The target is DNA-directed RNA polymerase subunit Rpo11 from an unclassified Methanosarcina.

Target sequence: MELNIITKTNSDLEVELRGETHTLLNLLKDLLIKDDRVEAAFYDMKHVSISDPILYIKTDGTDPILILKETAAIIVAQCDEFIEIFGKAANA

Starting minibinder: MSIREEIKEVIKEIEELFKKEKSKKVKKILETIVDIIGDLAEILIDLGSDDAKIVIKVLRKLAKLLKS

Backbone model:
């Protein structure tokens, strides 16, 4: 997966996420729309074209790069929790 | 060794360990999790986040579980 910033302002971010996963994009979007600092978040995944998914984030003026970094870290923590629970069940 | 290279090495080790997993359903779940973690690592690295180091710890934890 490769990340390319298309547009970045103080309140807007468009990033291209090459090598896509629907699962990851949904995880990011679901957390982003629940964040009080985020006014809008969505992605466009065009299966009929070879264009890569684009994630769009609009904020209240909070740095959208900061929010994206925080959101990604939250998902890593969720994966860590899953691995720990899975490991206890698998090794018990 | 860079963070990116270390992550690639741990993922490679995990993929070799997947060959030993007997359950196709468990293997698919684990592959999905590794793919998600790998993509998150690239995001964190490209955005300059120190949280990319946490990804290495999480991946090594998974590798330990698969070796057991």
């Amino acid at each position: 997966m490769e990340l390319n910033i298309i547009t970045k302002t103080n309140s807007d971010l468009e990033v291209e996420l090459r090598g896509e996963t629907h699962t990851l994009l949904n995880l990011l979007k679901d957390l982003l729309i629940k964040d009080d600092r985020v006014e809008a978040a969505f992605y466009d995944m065009k299966h009929v074209s070879i264009s890569d998914p684009i994630l769009y984030i609009k904020t209240d003026g909070t740095d959208p790069i900061l929010i994206l970094k925080e959101t990604a870290a939250i998902i890593v923590a969720q994966c860590d929790e899953f691995i720990e629970i899975f490991g206890k069940a698998a090794n018990a | 060794m860079s963070i990116r290279e270390e992550i690639k090495e741990v993922i490679k080790e995990i993929e070799e360990l997947f060959k030993k997993e007997k359950s196709k359903k468990v293997k698919k779940i684990l592959e999905t999790i590794v793919d998600i973690i790998g993509d998150l690592a690239e995001i964190l690295i490209d955005l300059g986040s120190d949280d990319a180091k946490i990804v290495i710890k999480v991946l090594r934890k998974l590798a330990k579980l698969l070796k057991s």

All structures and effects on binding described here were computed, and none was measured in a laboratory.

## Round 1: Leu40Tyr/Leu65Glu

This variant was predicted to lose much of its affinity. In the starting binder, Leu40 in helix 2 lay against target Leu24, Ala72, Ile75 and Val76, while Leu65 in helix 3 met target Ile83 and Gly87. The variant could not be placed reliably. A bulky ring may have crowded the first site, or a charge may have been unwelcome at the second.

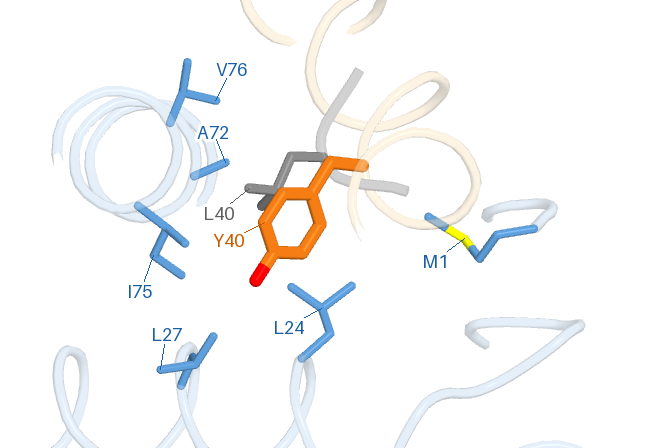
Leu40Tyr overlaid on the earlier pose near target Leu24, Ala72, Ile75 and Val76, with the old side chain gray, the new one orange and target residues blue. In every panel, a dashed line is a polar contact in that particular model; the text goes by what most predictions agree on, which may be fewer bonds.

## Round 2: Leu40Ile/Val58Ser

The modelled grip on the target loosened sharply. Binder Ile40 kept leucine's neighbors, and Ser58 in helix 3 hydrogen-bonded to target Asp80, where valine had simply rested. These contacts did not explain the drop, though both new residues generally favor helices less than leucine does.

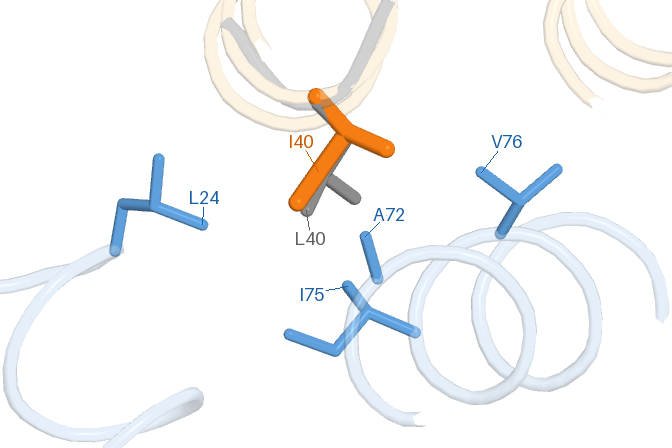
Leu40Ile beside target Leu24, Ala72, Ile75 and Val76.

## Round 3: Ile37Tyr/Lys61Arg

These swaps appeared to compromise predicted binding severely. Binder Tyr37 added target Val76 to isoleucine's contact with Cys79. Arg61 preserved lysine's salt bridge to target Asp80 but no longer leaned on Ile83. The ring's bulk or the lost nonpolar contact could have been responsible.

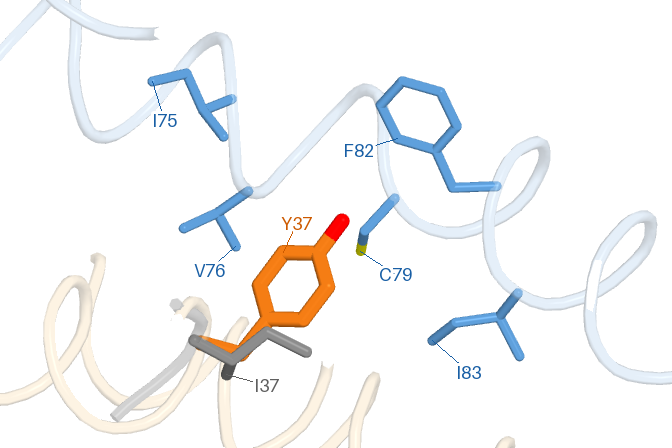
Ile37Tyr near target Val76, Cys79 and Ile83.

## Round 4: Asp46Asn/Val55Arg

Given this pair, the model expected greatly diminished binding. Binder Asp46 had touched target Leu3, and Val55 had covered target Val76. No dependable pose emerged, but putting a long, charged arginine against a nonpolar valine was one plausible cause.

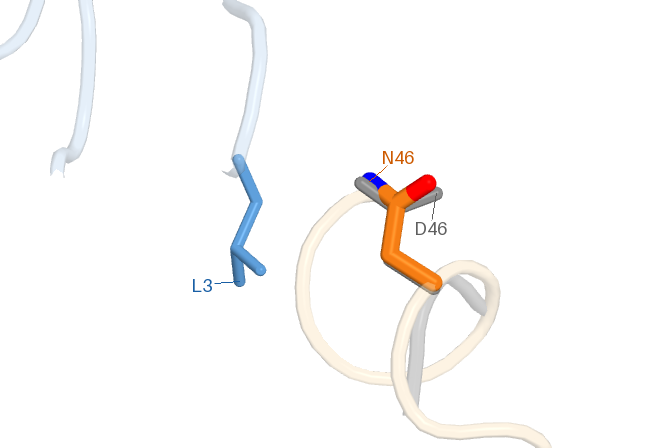
Asp46Asn next to target Leu3.

## Round 5: Leu40Ala/Leu65Ile

The predicted outcome was a gain of affinity, and this variant became the best design so far. Binder Ala40 only grazed the residues leucine had pressed against, yet binder Ile33 and Ile36 now reached target Cys79, and Ile43 reached Ala72. The smaller side chain may have let helix 2 settle closer. Binder Ile65 also added target Phe86 to its Ile83 and Gly87 contacts, so neither swap could take sole credit.

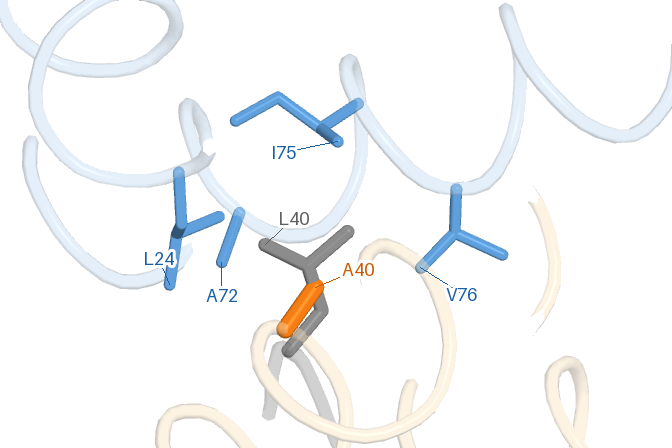
Leu40Ala facing target Leu24, Ala72, Ile75 and Val76.

## Round 6: Ala40Leu/Ile65Arg

For predicted binding, this pair was detrimental. With leucine back at binder position 40, the contacts just gained by Ile33, Ile36 and Ile43 disappeared, supporting the idea that a large residue there propped the helix away. Binder Arg65 formed a salt bridge with target Glu84 but gave up Ile83 and Phe86.

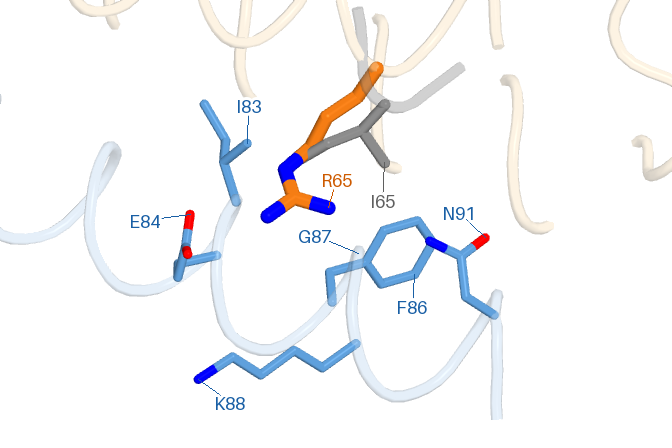
Ile65Arg near target Ile83, Glu84, Phe86 and Gly87.

## Round 7: Arg4Lys/Ser49Arg

The variant was expected to lose considerable affinity. Binder position 4, in helix 1, made no lasting target contact with either residue. Ser49, in the loop after helix 2, had nestled against target Lys69. Arginine hardly touched it, and binder Asp51 lost target Ala73. Extra bulk and positive charge beside a lysine may have disturbed the loop.

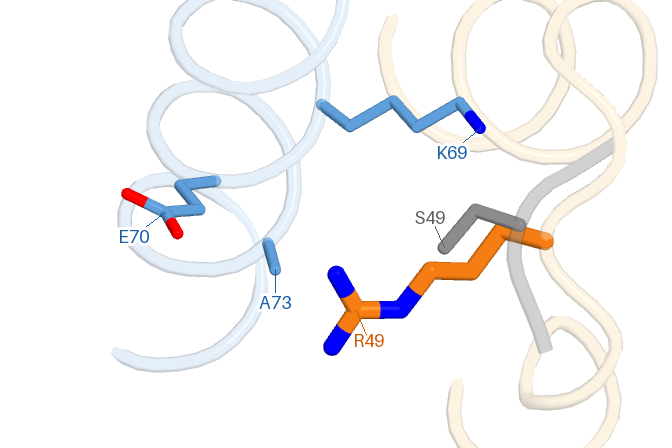
Ser49Arg near target Lys69, Glu70 and Ala73.

## Round 8: Glu42Ile/Leu47Trp

The computed grip loosened. Binder Ile42 added target Leu3 to glutamate's Met1 contact. Trp47 kept leucine's partners, target Leu3, Ile65, Leu68 and Lys69, reached Ile5 and Val15, and made a backbone hydrogen bond to Lys69. However, binder Asp46 lost its hydrogen bond to the target Leu3 backbone, Ser49 left Lys69, and Leu66 left Phe86. The larger ring may have gained contacts at its neighbors' expense.

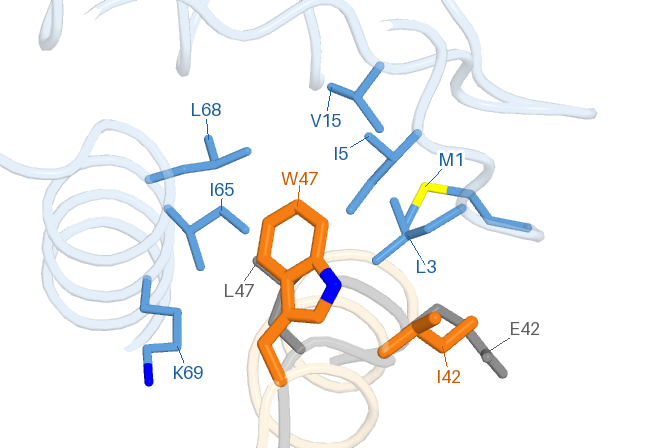
Leu47Trp and Glu42Ile among target Met1, Leu3, Ile5, Val15, Ile65, Leu68 and Lys69.

## Round 9: Ile37Leu/Asp46Ser

These swaps appeared to boost predicted binding and were carried forward, alongside Ala40 and Ile65, in the best design so far. Binder Leu37 spanned target Val76 and Cys79, where isoleucine had met only Cys79. Tyrosine had reached both too, so any advantage probably lay in leucine's shape or helix preference. Binder Ser46 stayed against target Leu3 without aspartate's hydrogen bond, while binder Asp39 and Ile43 gained target Met1.

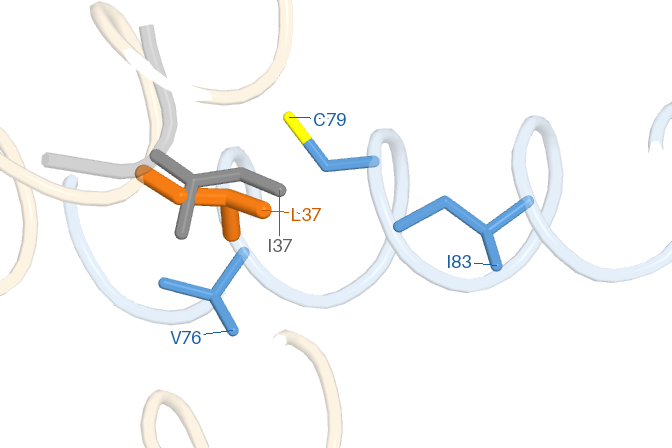
Ile37Leu beside target Val76, Cys79 and Ile83.

## Round 10: Leu37Tyr/Ser49Lys

With these swaps, the model anticipated far weaker binding and found no reliable pose. Binder Leu37 had covered target Val76 and Cys79, and Ser49 had met target Lys69. Both swaps echoed earlier setbacks, a ring at 37 and a positive charge at 49, though neither was tested alone.

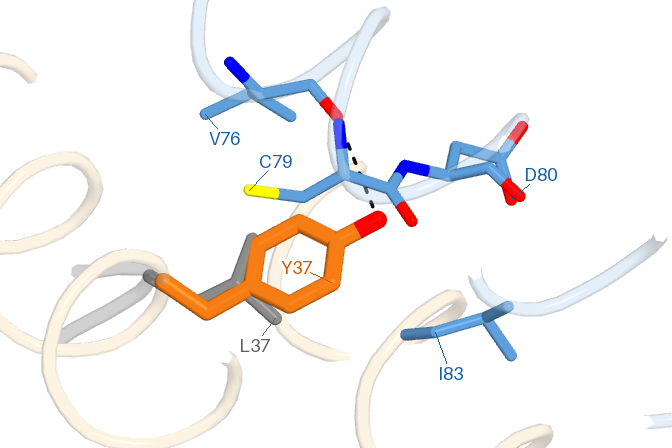
Leu37Tyr near target Val76, Cys79, Asp80 and Ile83.

## Round 11: Leu62Met/Leu66Lys

The prediction was a loss of affinity. Both binder leucines, late in helix 3, had touched target Phe86. Met62 retained only target Ile83, and Lys66 had no persistent partner. Uncovering the aromatic ring was the likely cost.

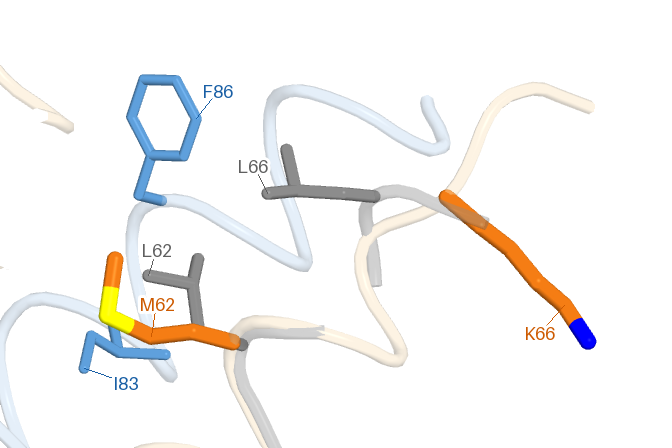
Leu62Met and Leu66Lys beside target Ile83 and Phe86.

## Round 12: Ile3Val/Ile54Asn

In terms of computed binding, this pair was about neutral and was not kept. Binder position 3 stayed clear of the interface, and position 54 merely brushed target Val76 as either isoleucine or asparagine. Neither seemed to bear much load.

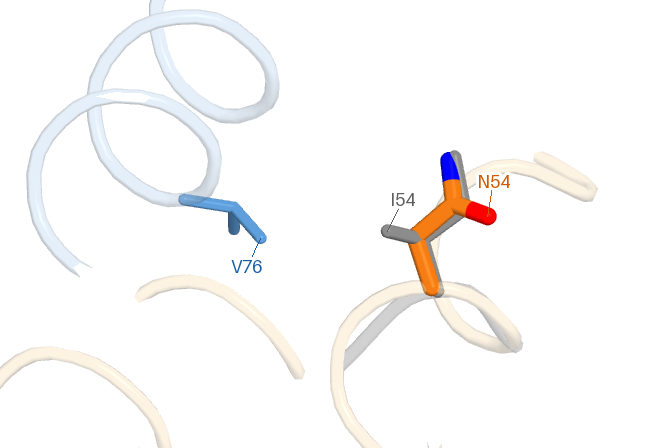
Ile54Asn near target Val76.

## Round 13: Asp39Ser/Ile43Pro

This variant was forecast to bind far more weakly and could not be positioned with confidence. Binder Asp39 had touched target Met1, Leu24 and the like-charged Glu20, while Ile43 had nestled among target Met1, Leu3, Leu68 and Ala72. Proline lacks the backbone hydrogen that a helix needs, so it may have bent helix 2 while also emptying that site.

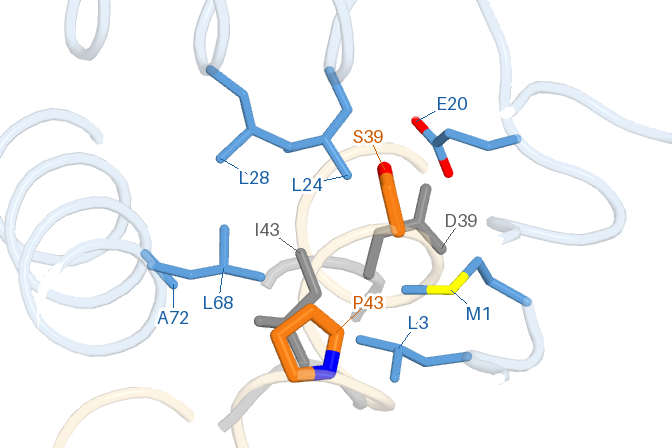
Ile43Pro and Asp39Ser overlaid on the earlier pose near target Met1, Leu3, Glu20, Leu24, Leu68 and Ala72.

## Round 14: Leu47Glu/Leu66Ile

The predicted hold on the target slackened greatly. Binder Glu47 kept target Ile65 and Lys69 but lost Leu68, and formed no salt bridge with the lysine. Neighboring Ser46 and Ser49 lost their contacts too, suggesting that charge suited this greasy site poorly. Binder Ile66, although nonpolar, let go of target Phe86.

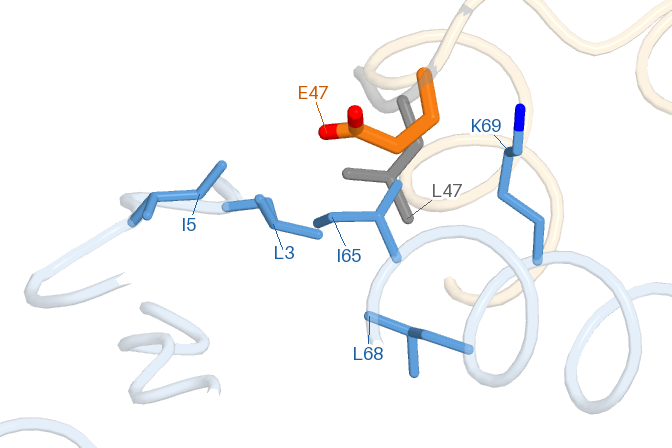
Leu47Glu near target Ile65, Leu68 and Lys69.

## Round 15: Leu37Pro/Ser46Asn

In the model, these swaps appeared to harm binding badly, leaving no trustworthy pose. Binder Leu37 had rested on target Val76 and Cys79, and Ser46 on target Leu3. A proline in mid-helix was the obvious suspect, but Asn46 had also been present in the unplaceable variant of round 4.

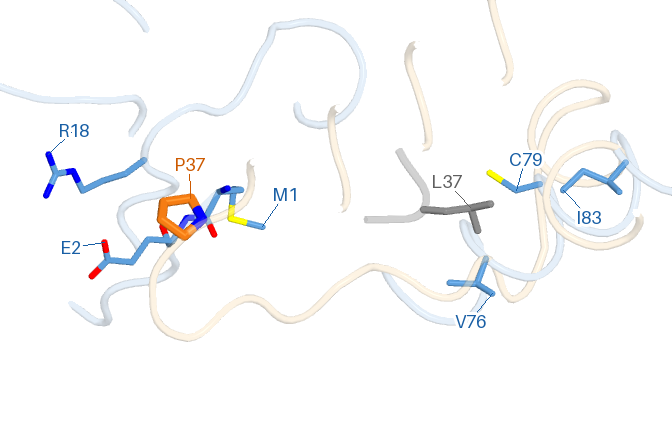
Leu37Pro overlaid on the earlier pose near target Val76, Cys79 and Ile83.

## Round 16: Glu15Lys/Ile65Val

Here the model expected essentially unaltered binding, so the best design so far stood. Binder position 15 made no regular target contact with either charge. The shorter Val65 kept target Phe86 and Gly87 but lost Ile83, as did binder Ile33. A new hydrogen bond from binder Ser68 to target Asn91 may have compensated.

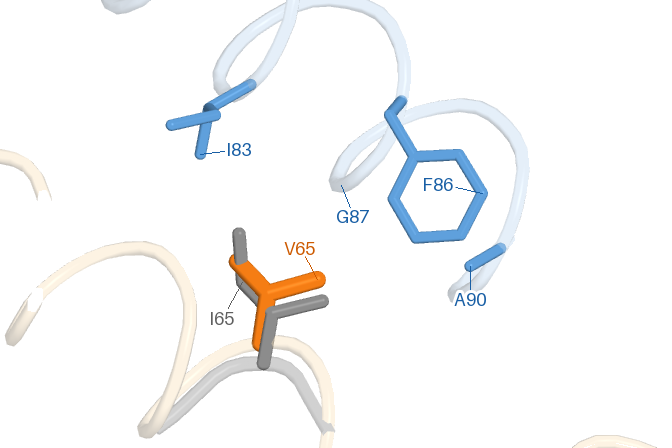
Ile65Val beside target Ile83, Phe86 and Gly87.

## Round 17: Asp39Pro/Glu42Phe

The computed result was a loss of affinity. Binder Pro39 kept target Met1 and Leu24 and ended the like-charge encounter with Glu20, while Phe42 spread from target Met1 onto Glu2 and Leu3. Yet binder Ile33 lost target Cys79, and Ile43 traded Ala72 for Leu17. Helix 2 may have shifted out of its closer fit.

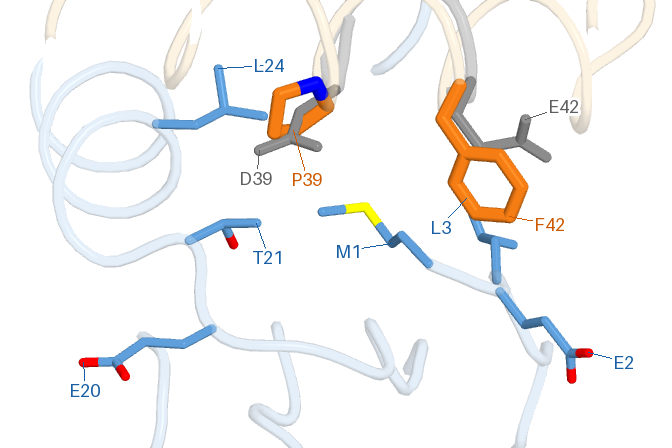
Asp39Pro and Glu42Phe near target Met1, Glu2, Leu3, Glu20 and Leu24.

## What the target wants

The best design overall came from round 9 and carried Ile37Leu/Leu40Ala/Asp46Ser/Leu65Ile. It had a confidently modelled interface and was predicted to bind better than the start.

Final sequence: MSIREEIKEVIKEIEELFKKEKSKKVKKILETIVDILGDAAEILISLGSDDAKIVIKVLRKLAKILKS

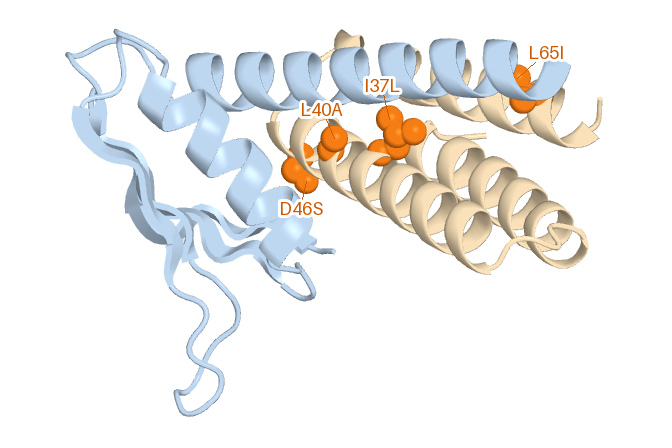
The final complex, with the target pale blue, the binder pale orange and the side chains that differ from the start as orange spheres.

The predictions favored a close, mostly nonpolar fit by binder helices 2 and 3. Along helix 2, that meant Ile33, Ile36 and Leu37 around target Cys79, a small alanine at 40, and medium aliphatic residues at 43, 44 and 47 against target Leu68, Lys69 and Ala72. Small serines suited binder positions 46 and 49. In helix 3, the favored pattern was Val55 on target Val76, Lys61 pairing with target Asp80 and Glu84, and leucines at 62 and 66 with isoleucine or valine at 65 around target Phe86.

Because swaps came in pairs, the warnings remain inferences. The predictions disfavored prolines in helix 2, aromatic rings at binder positions 37, 40 and 47, charges at 47, 55, 65 and 66, asparagine at 46, and long positive side chains at 49. Added contacts or a new salt bridge did not ensure better predicted binding, especially when packing elsewhere was lost.